User: The target is a DUF892 family protein from Chloroflexota, possibly a single domain of it, and the binder is a nanobody.

Target sequence: MTHENSVALLTQFVKAHLERLVLLREFRKTVDDPYFKSALSFTIEDTQEAIARASSRLRQLGEIATSKISDETSEKLLRQGSTRRTPADKIRFVHKGLVMQMAWYDTYVKALRDDPDTQATLVALAEQARLRLERWENMMDELKVSPDKSV

Starting binder: QVQLQESGGGSVQAGGSLTLSCAASGYTSSIINMGWFRQAPGKENEGVAAILTFSDETTYADSVKGRFTISRDNAKDTVYLRMNSLKPEDTAIYYCASNFPLGFFPASVEYWGQGTQVTVSS

The two are predicted to dock like this:
């Protein structure tokens, strides 16, 4: 049960981050502003590192992490991303995702209290995600882009 | 495969309460979380609440915290969304969902229900 739960959450973590890479890479292709493009490049690399750390823990648990998402899911994500037409809309869309990601970490860390080694992995990833959000918000301040109001 | 069936939608006046149910069937042992998304007219699909089936840890969208409660029954194949202090802006089609990251990303949802309408009048 504890092993199966840790594997399920890490697998879900890897899948979610692979899906985020689809959007980030697409936005990087279409954005001209060098600061925004550089922030996307850094965020892509940072997300790849998070996937690698979660995948390493999965291998320690005897599992193989997925490295791809389905073509159907990629098409849905790209269609959703395409409705963000301006650079500011893209920046806000990524920001909303990063804010929501923090709720994932909080909930997953709590759920893994019976597997302290996997929990420690998620705690480290949560700190990395917090810094990622701070960096993105600093860019938003520099570019004078305010966040969308949460509902 | 997993099938999800919502029930309990309807109309209520502002300040009222409703409880939605979602029954899961099929390969329910593969379910690691269940929850609710909603889509209001002219708005994007957004996450509302989720529960992990193995630990009962929950998460909520900021807009519903303190008003909505997600729970599941002892049989572990049904989740409930108790919605209190309903506002007109809660009007939406509510969808049960399973096996999605707890960040409420709709494109990542593995299984969707058919949806149930909730209408909150002034």
């Amino acid at each position: 049960m504890t092993h199966e739960n840790s594997v399920a959450l890490l697998t879900q973590f890897v899948k979610a981050h692979l899906e985020r890479l689809v959007l980030l890479r697409e936005f990087r292709k279409t954005v001209d502003d060098p600061y925004f493009k550089s922030a996307l490049s850094f965020t892509i690399e940072d997300t790849q590192e998070a996937i690698a750390r979660a995948s390493s823990r999965l291998r320690q648990l005897g599992e193989i992490a997925t490295s791809k998402i389905s073509d159907e899911t990629s098409e849905k994500l790209l269609r959703q991303g395409s409705t963000r037409r301006t650079p500011a809309d893209k920046i806000r869309f990524v920001h909303k995702g990063l804010v929501m990601q923090m709720a994932w970490y909080d909930t997953y860390v709590k759920a893994l209290r019976d597997d302290p080694d996997t929990q420690a992995t998620l705690v480290a990833l949560a700190e990395q995600a917090r810094l990622r959000l701070e960096r993105w918000e600093n860019m938003m301040d520099e570019l004078k882009v305010s966040p969308d109001k949460s509902v | 495969q997993v099938q999800l069936q919502e029930s309990g939608g309807g109309s209520v006046q502002a300040g009222g309460s409703l409880t939605l149910s979602c029954a899961a069937s099929g390969y329910t042992s593969s379910i690691i979380n269940m929850g609710w998304f909603r889509q209001a007219p002219g708005k994007e699909n957004e996450g509302v609440a989720a529960i992990l089936t193995f630990s009962d840890e929950t998460t909520y969208a900021d807009s519903v915290k303190g008003r909505f409660t997600i729970s599941r029954d002892n049989a572990k194949d049904t989740v409930y969304l108790r919605m209190n202090s309903l506002k007109p802006e809660d009007t939406a089609i509510y969808y049960c969902a399973s096996n999605f990251p707890l960040g409420f990303f709709p494109a990542s949802v593995e299984y969707w229900g058919q949806g149930t309408q909730v209408t909150v009048s002034s």

Where does the binder sit?

Model: On a mostly helical surface. Binder CDR1 meets target A8 and Q12, CDR2 covers target N5, L9 and the stretch from T107 to R113, and CDR3 reaches target A16, E19, L23, L77 and W104. Numbering is sequential along each chain, with no antibody scheme. All structures and outcomes here are computed predictions, and none is measured.

User: Does P101D/F105R/S108A in CDR3 make a better or a worse binder?

Model: A much worse one, by prediction. Binder P101 originally rests on target A16, F105 lies against target L23 and L77, and S108 hydrogen-bonds to target E19. The variant has no reliable pose. Charges probably suit those nonpolar contacts poorly, but no single substitution can be blamed.

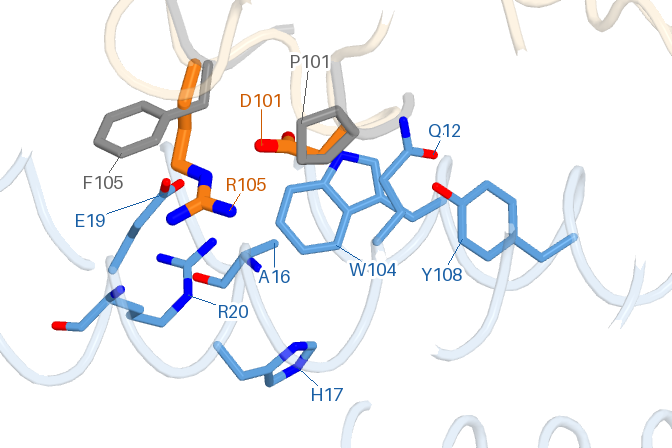
F105R and P101D overlaid on the earlier pose near target A16, E19 and R20, with old side chains gray, new ones orange and target residues blue. In every panel, a dashed line is a polar contact in that particular model; the text follows the consensus of the predictions, so the two can differ.

User: What happens to affinity with I32G/N33H/F105V?

Model: Predicted affinity falls sharply, and the placement becomes uncertain. In CDR1, binder I32 sits against target A8 and Q12, while N33 only grazes that glutamine. Shrinking both I32 and F105 plausibly removes too much nonpolar surface.

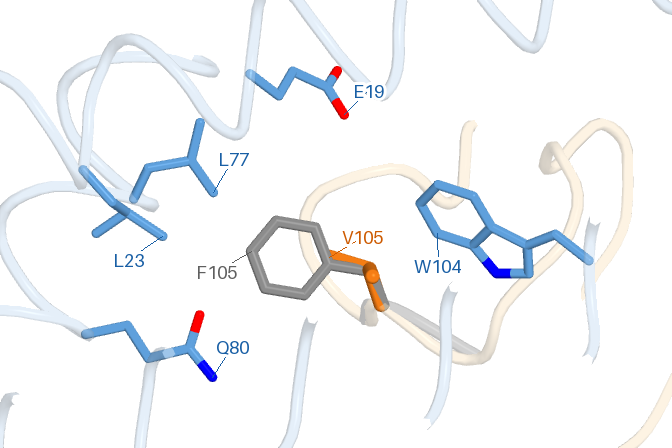
F105V overlaid on the earlier pose near target L23 and L77.

User: Would S108F strengthen the grip?

Model: No, the modelled grip weakens, with no dependable pose. Phenylalanine cannot donate the hydrogen bond that the binder's serine offers target E19.

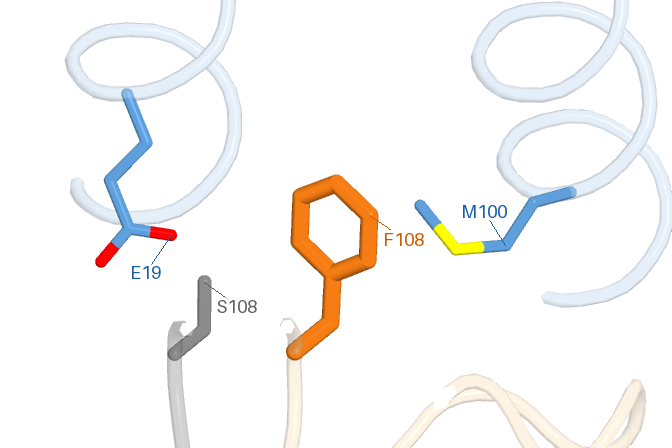
S108F with target E19 and M100.

User: Does S108Q leave affinity intact?

Model: No, computed affinity drops and the pose is unclear. Glutamine can donate a hydrogen bond, so the pairing with target E19 may also need serine's short reach.

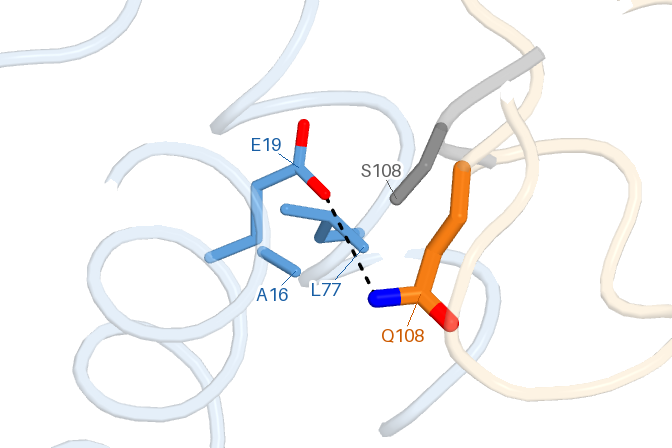
S108Q with target A16, E19 and L77.

User: Is the binder better or worse with S108D?

Model: Worse, the prediction says, and it cannot be placed reliably. Aspartate is short, but it swaps a donor for a negative charge that target E19 would likely repel.

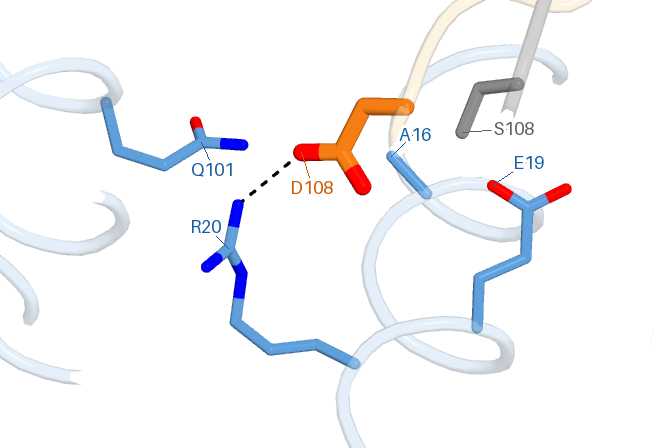
S108D with target E19 and R20.

User: How does affinity respond to N33R/F104I/F105E?

Model: It is predicted to fall steeply, leaving no trustworthy pose. Binder N33 and F104 only brush target Q12 and M100, respectively. Putting a charge in place of F105, beside the target's leucines, is a plausible but unisolated cause.

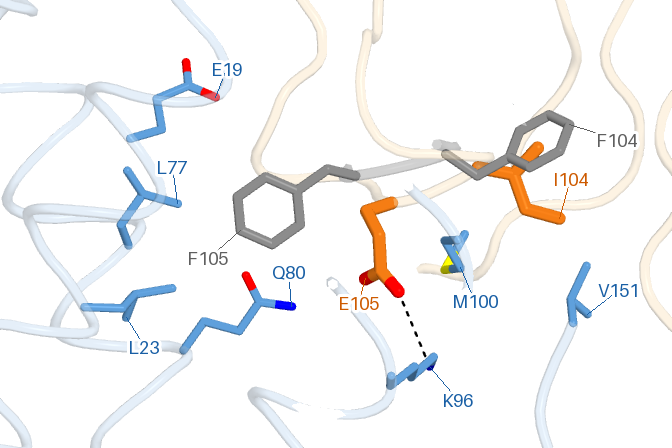
F105E and F104I with target L23, L77 and M100.

User: Would I32L/F104G/S108Y tighten binding?

Model: No, binding is expected to weaken, and the new contacts are uncertain. The variant reshapes the binder's contact with target A8 and Q12, removes the ring near target M100, and replaces the serine paired with target E19. Any of these could contribute.

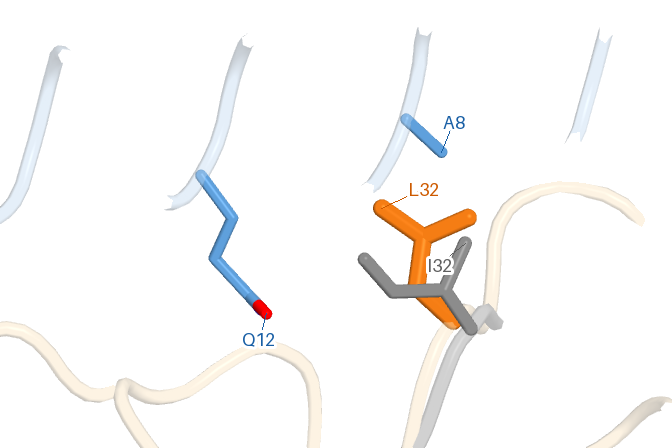
I32L overlaid on the earlier pose beside target A8 and Q12.

User: Is affinity preserved with L52M?

Model: No, predicted affinity drops, without a settled pose. Binder L52, in CDR2, presses against target T107. Methionine is also nonpolar, so leucine's branched, less flexible shape may be what fits.

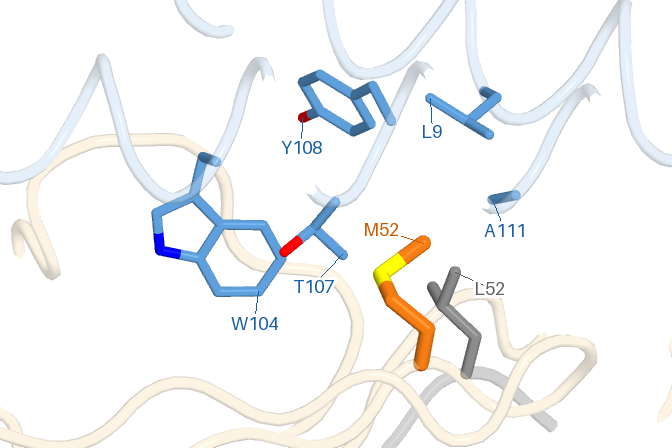
L52M with target W104, T107 and Y108.

User: Does I32V/L102R/F105L give a better or a worse binder?

Model: A far worse one in the model, with no convincing placement. Binder L102 nestles among target W104, T107 and Y108, where a long, charged arginine may fit badly. The nonpolar contacts from binder I32 and F105 also get smaller side chains, so the cause is unresolved.

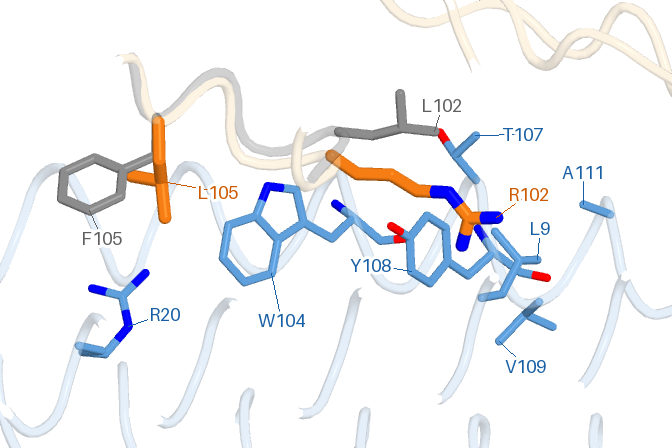
L102R and F105L overlaid on the earlier pose near target W104, T107 and Y108.

User: What does T59M do to affinity?

Model: Predicted affinity rises greatly. Binder T59, in CDR2, hardly reaches target A103 and T107, whereas methionine lies against target A103 and W104. Its longer nonpolar chain seems to cover surface that threonine leaves open. Binder F105 also gains contact with target A16 and W104. This variant becomes the working design.

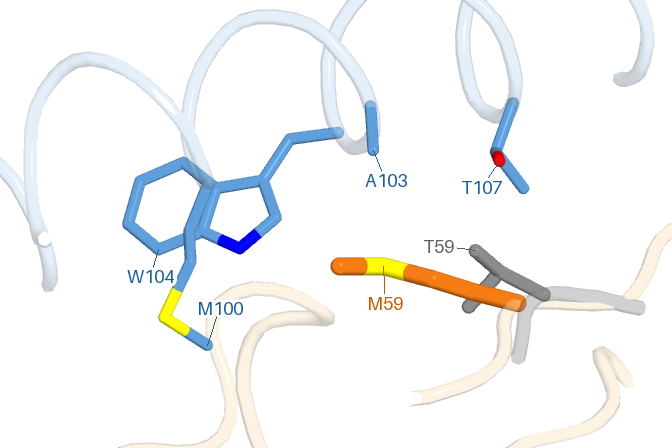
T59M with target A103, W104 and T107.

User: Would adding S55F/L102I/F105W strengthen the grip?

Model: No, the computed grip is far weaker and the pose doubtful. In the working design, S55 skims target A111, L102 contacts target T107 and Y108 and makes a backbone hydrogen bond to target W104, and F105 meets target A16 and W104. Larger rings and altered branching may crowd this fit.

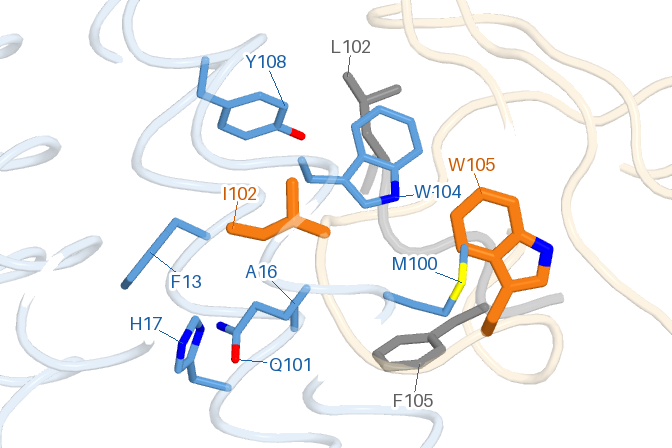
L102I and F105W with target A16, W104 and Y108.

User: Does L102S alone leave affinity intact?

Model: No, modelled affinity drops heavily, and no reliable pose emerges. In this version of the loop, serine probably cannot replace leucine's packing against target T107 and Y108.

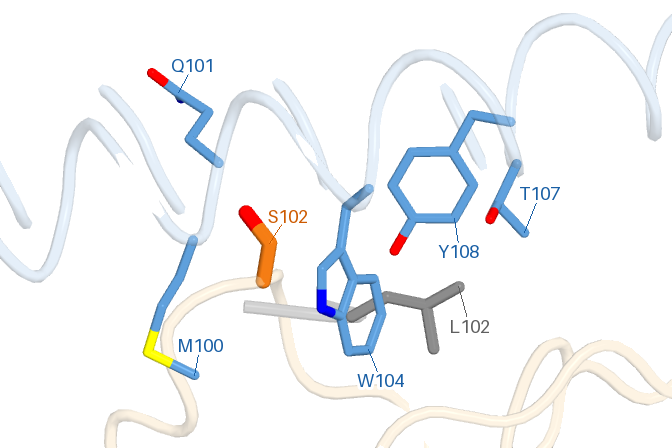
L102S with target W104, T107 and Y108.

User: Is the binder better or worse for E57D/G103M/F104L?

Model: Better, by prediction, so this becomes the working design. Binder M103 leans on target M100, which glycine only grazed. Binder L104 keeps phenylalanine's contact with target M100, adds target F93 and K96, and hydrogen-bonds through its backbone to target Q80. The shorter D57 in CDR2 loses the salt bridge to target R113 and loosens against target K110 and A111. Meanwhile, binder L102 leaves target T107 and Y108. The new CDR3 packing may outweigh these losses, though the substitutions' effects are not separated.

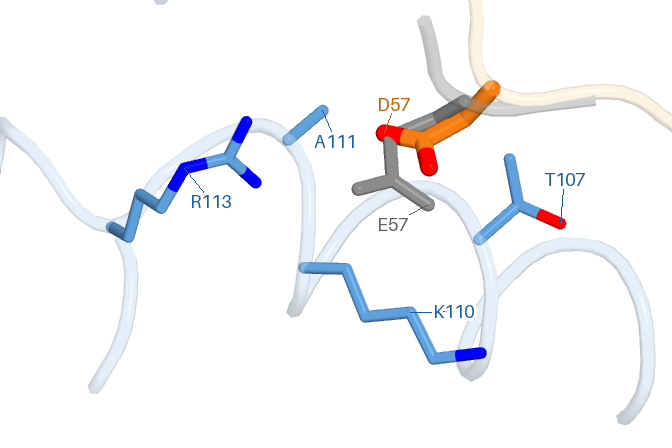
E57D with target K110, A111 and R113.

User: What happens to affinity when L102S goes into this working design?

Model: Predicted affinity rises, and the substitution is kept. Here binder L102 lies against target M100 and W104, while serine merely brushes target E19. Binder A50 gains contact with target W104 and D57 closes on target K110 and A111, although A107 leaves target L77 and S108 loses a backbone hydrogen bond to target K15. With leucine already out of its earlier niche, a small residue may let the rearranged loop settle.

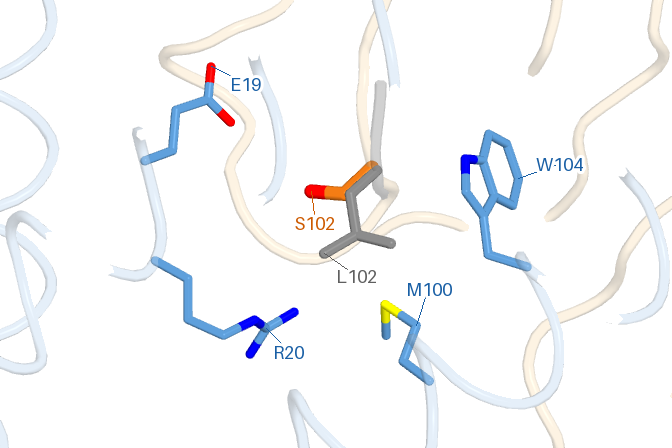
L102S with target E19, M100 and W104.

User: Would S108K strengthen binding?

Model: No, binding is predicted to weaken greatly, with no clear pose. Lysine's charge complements target E19, yet it fares poorly in place of serine's hydrogen bond. Size and geometry apparently matter more than opposite charge.

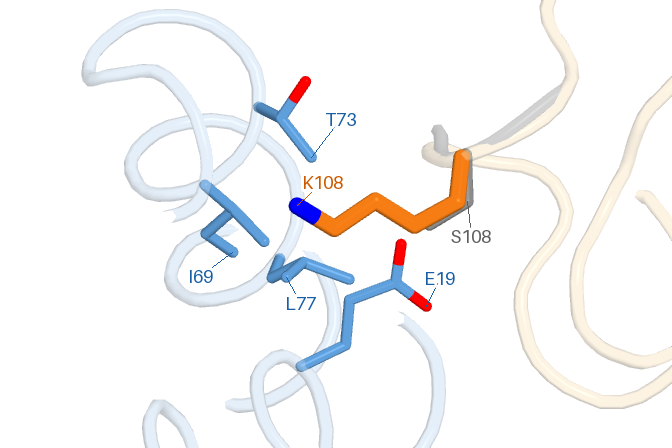
S108K overlaid on the earlier pose near target E19, T73 and L77.

User: Does M103G leave affinity intact?

Model: No, computed affinity drops sharply and the placement is unreliable. Binder M103 now touches target M100 and W104 only lightly, so contacts do not explain the loss. Glycine serves in the earlier loop, but beside binder S102 it may allow too much flexibility.

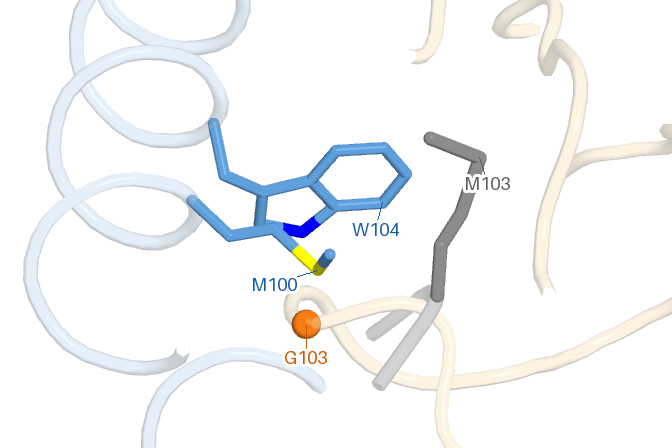
M103G overlaid on the earlier pose near target M100 and W104.

User: Which design is best overall?

Model: The one carrying E57D/T59M/L102S/G103M/F104L. It is predicted to bind far better than the start, with a confidently modelled interface.

Its sequence: QVQLQESGGGSVQAGGSLTLSCAASGYTSSIINMGWFRQAPGKENEGVAAILTFSDDTMYADSVKGRFTISRDNAKDTVYLRMNSLKPEDTAIYYCASNFPSMLFPASVEYWGQGTQVTVSS

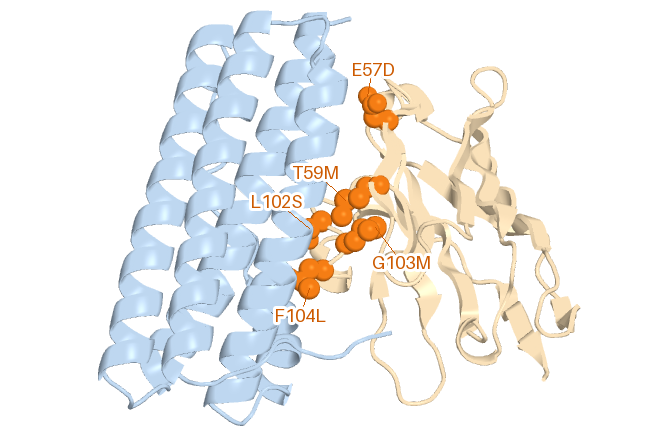
The whole final complex, with the target pale blue, the binder pale orange and side chains that differ from the start as orange spheres.

User: What does this target want from a binder?

Model: The predictions favor nonpolar cover for its helices. Binder M59 on target A103 and W104 is the clearest gain, and leucine is preferred to methionine at binder 52, against target T107 and Y108. Binder L104 and F105 cover target F93, M100, L23 and L77. Every variant replacing F105 fares much worse, though always alongside other substitutions. Binder I32 and F54 supply further packing, on target A8 and L9 respectively.

Among polar contacts, the models favor a small hydroxyl at binder 108 for target E19. They also retain acidic side chains at binder 44 and 57, which form salt bridges with target R84 and R113 in the final design.

They disfavor bulky or charged replacements for binder S108, and treating the CDR3 positions as independent. Serine at binder 102 helps only after E57D/G103M/F104L, and that loop then needs M103 rather than glycine.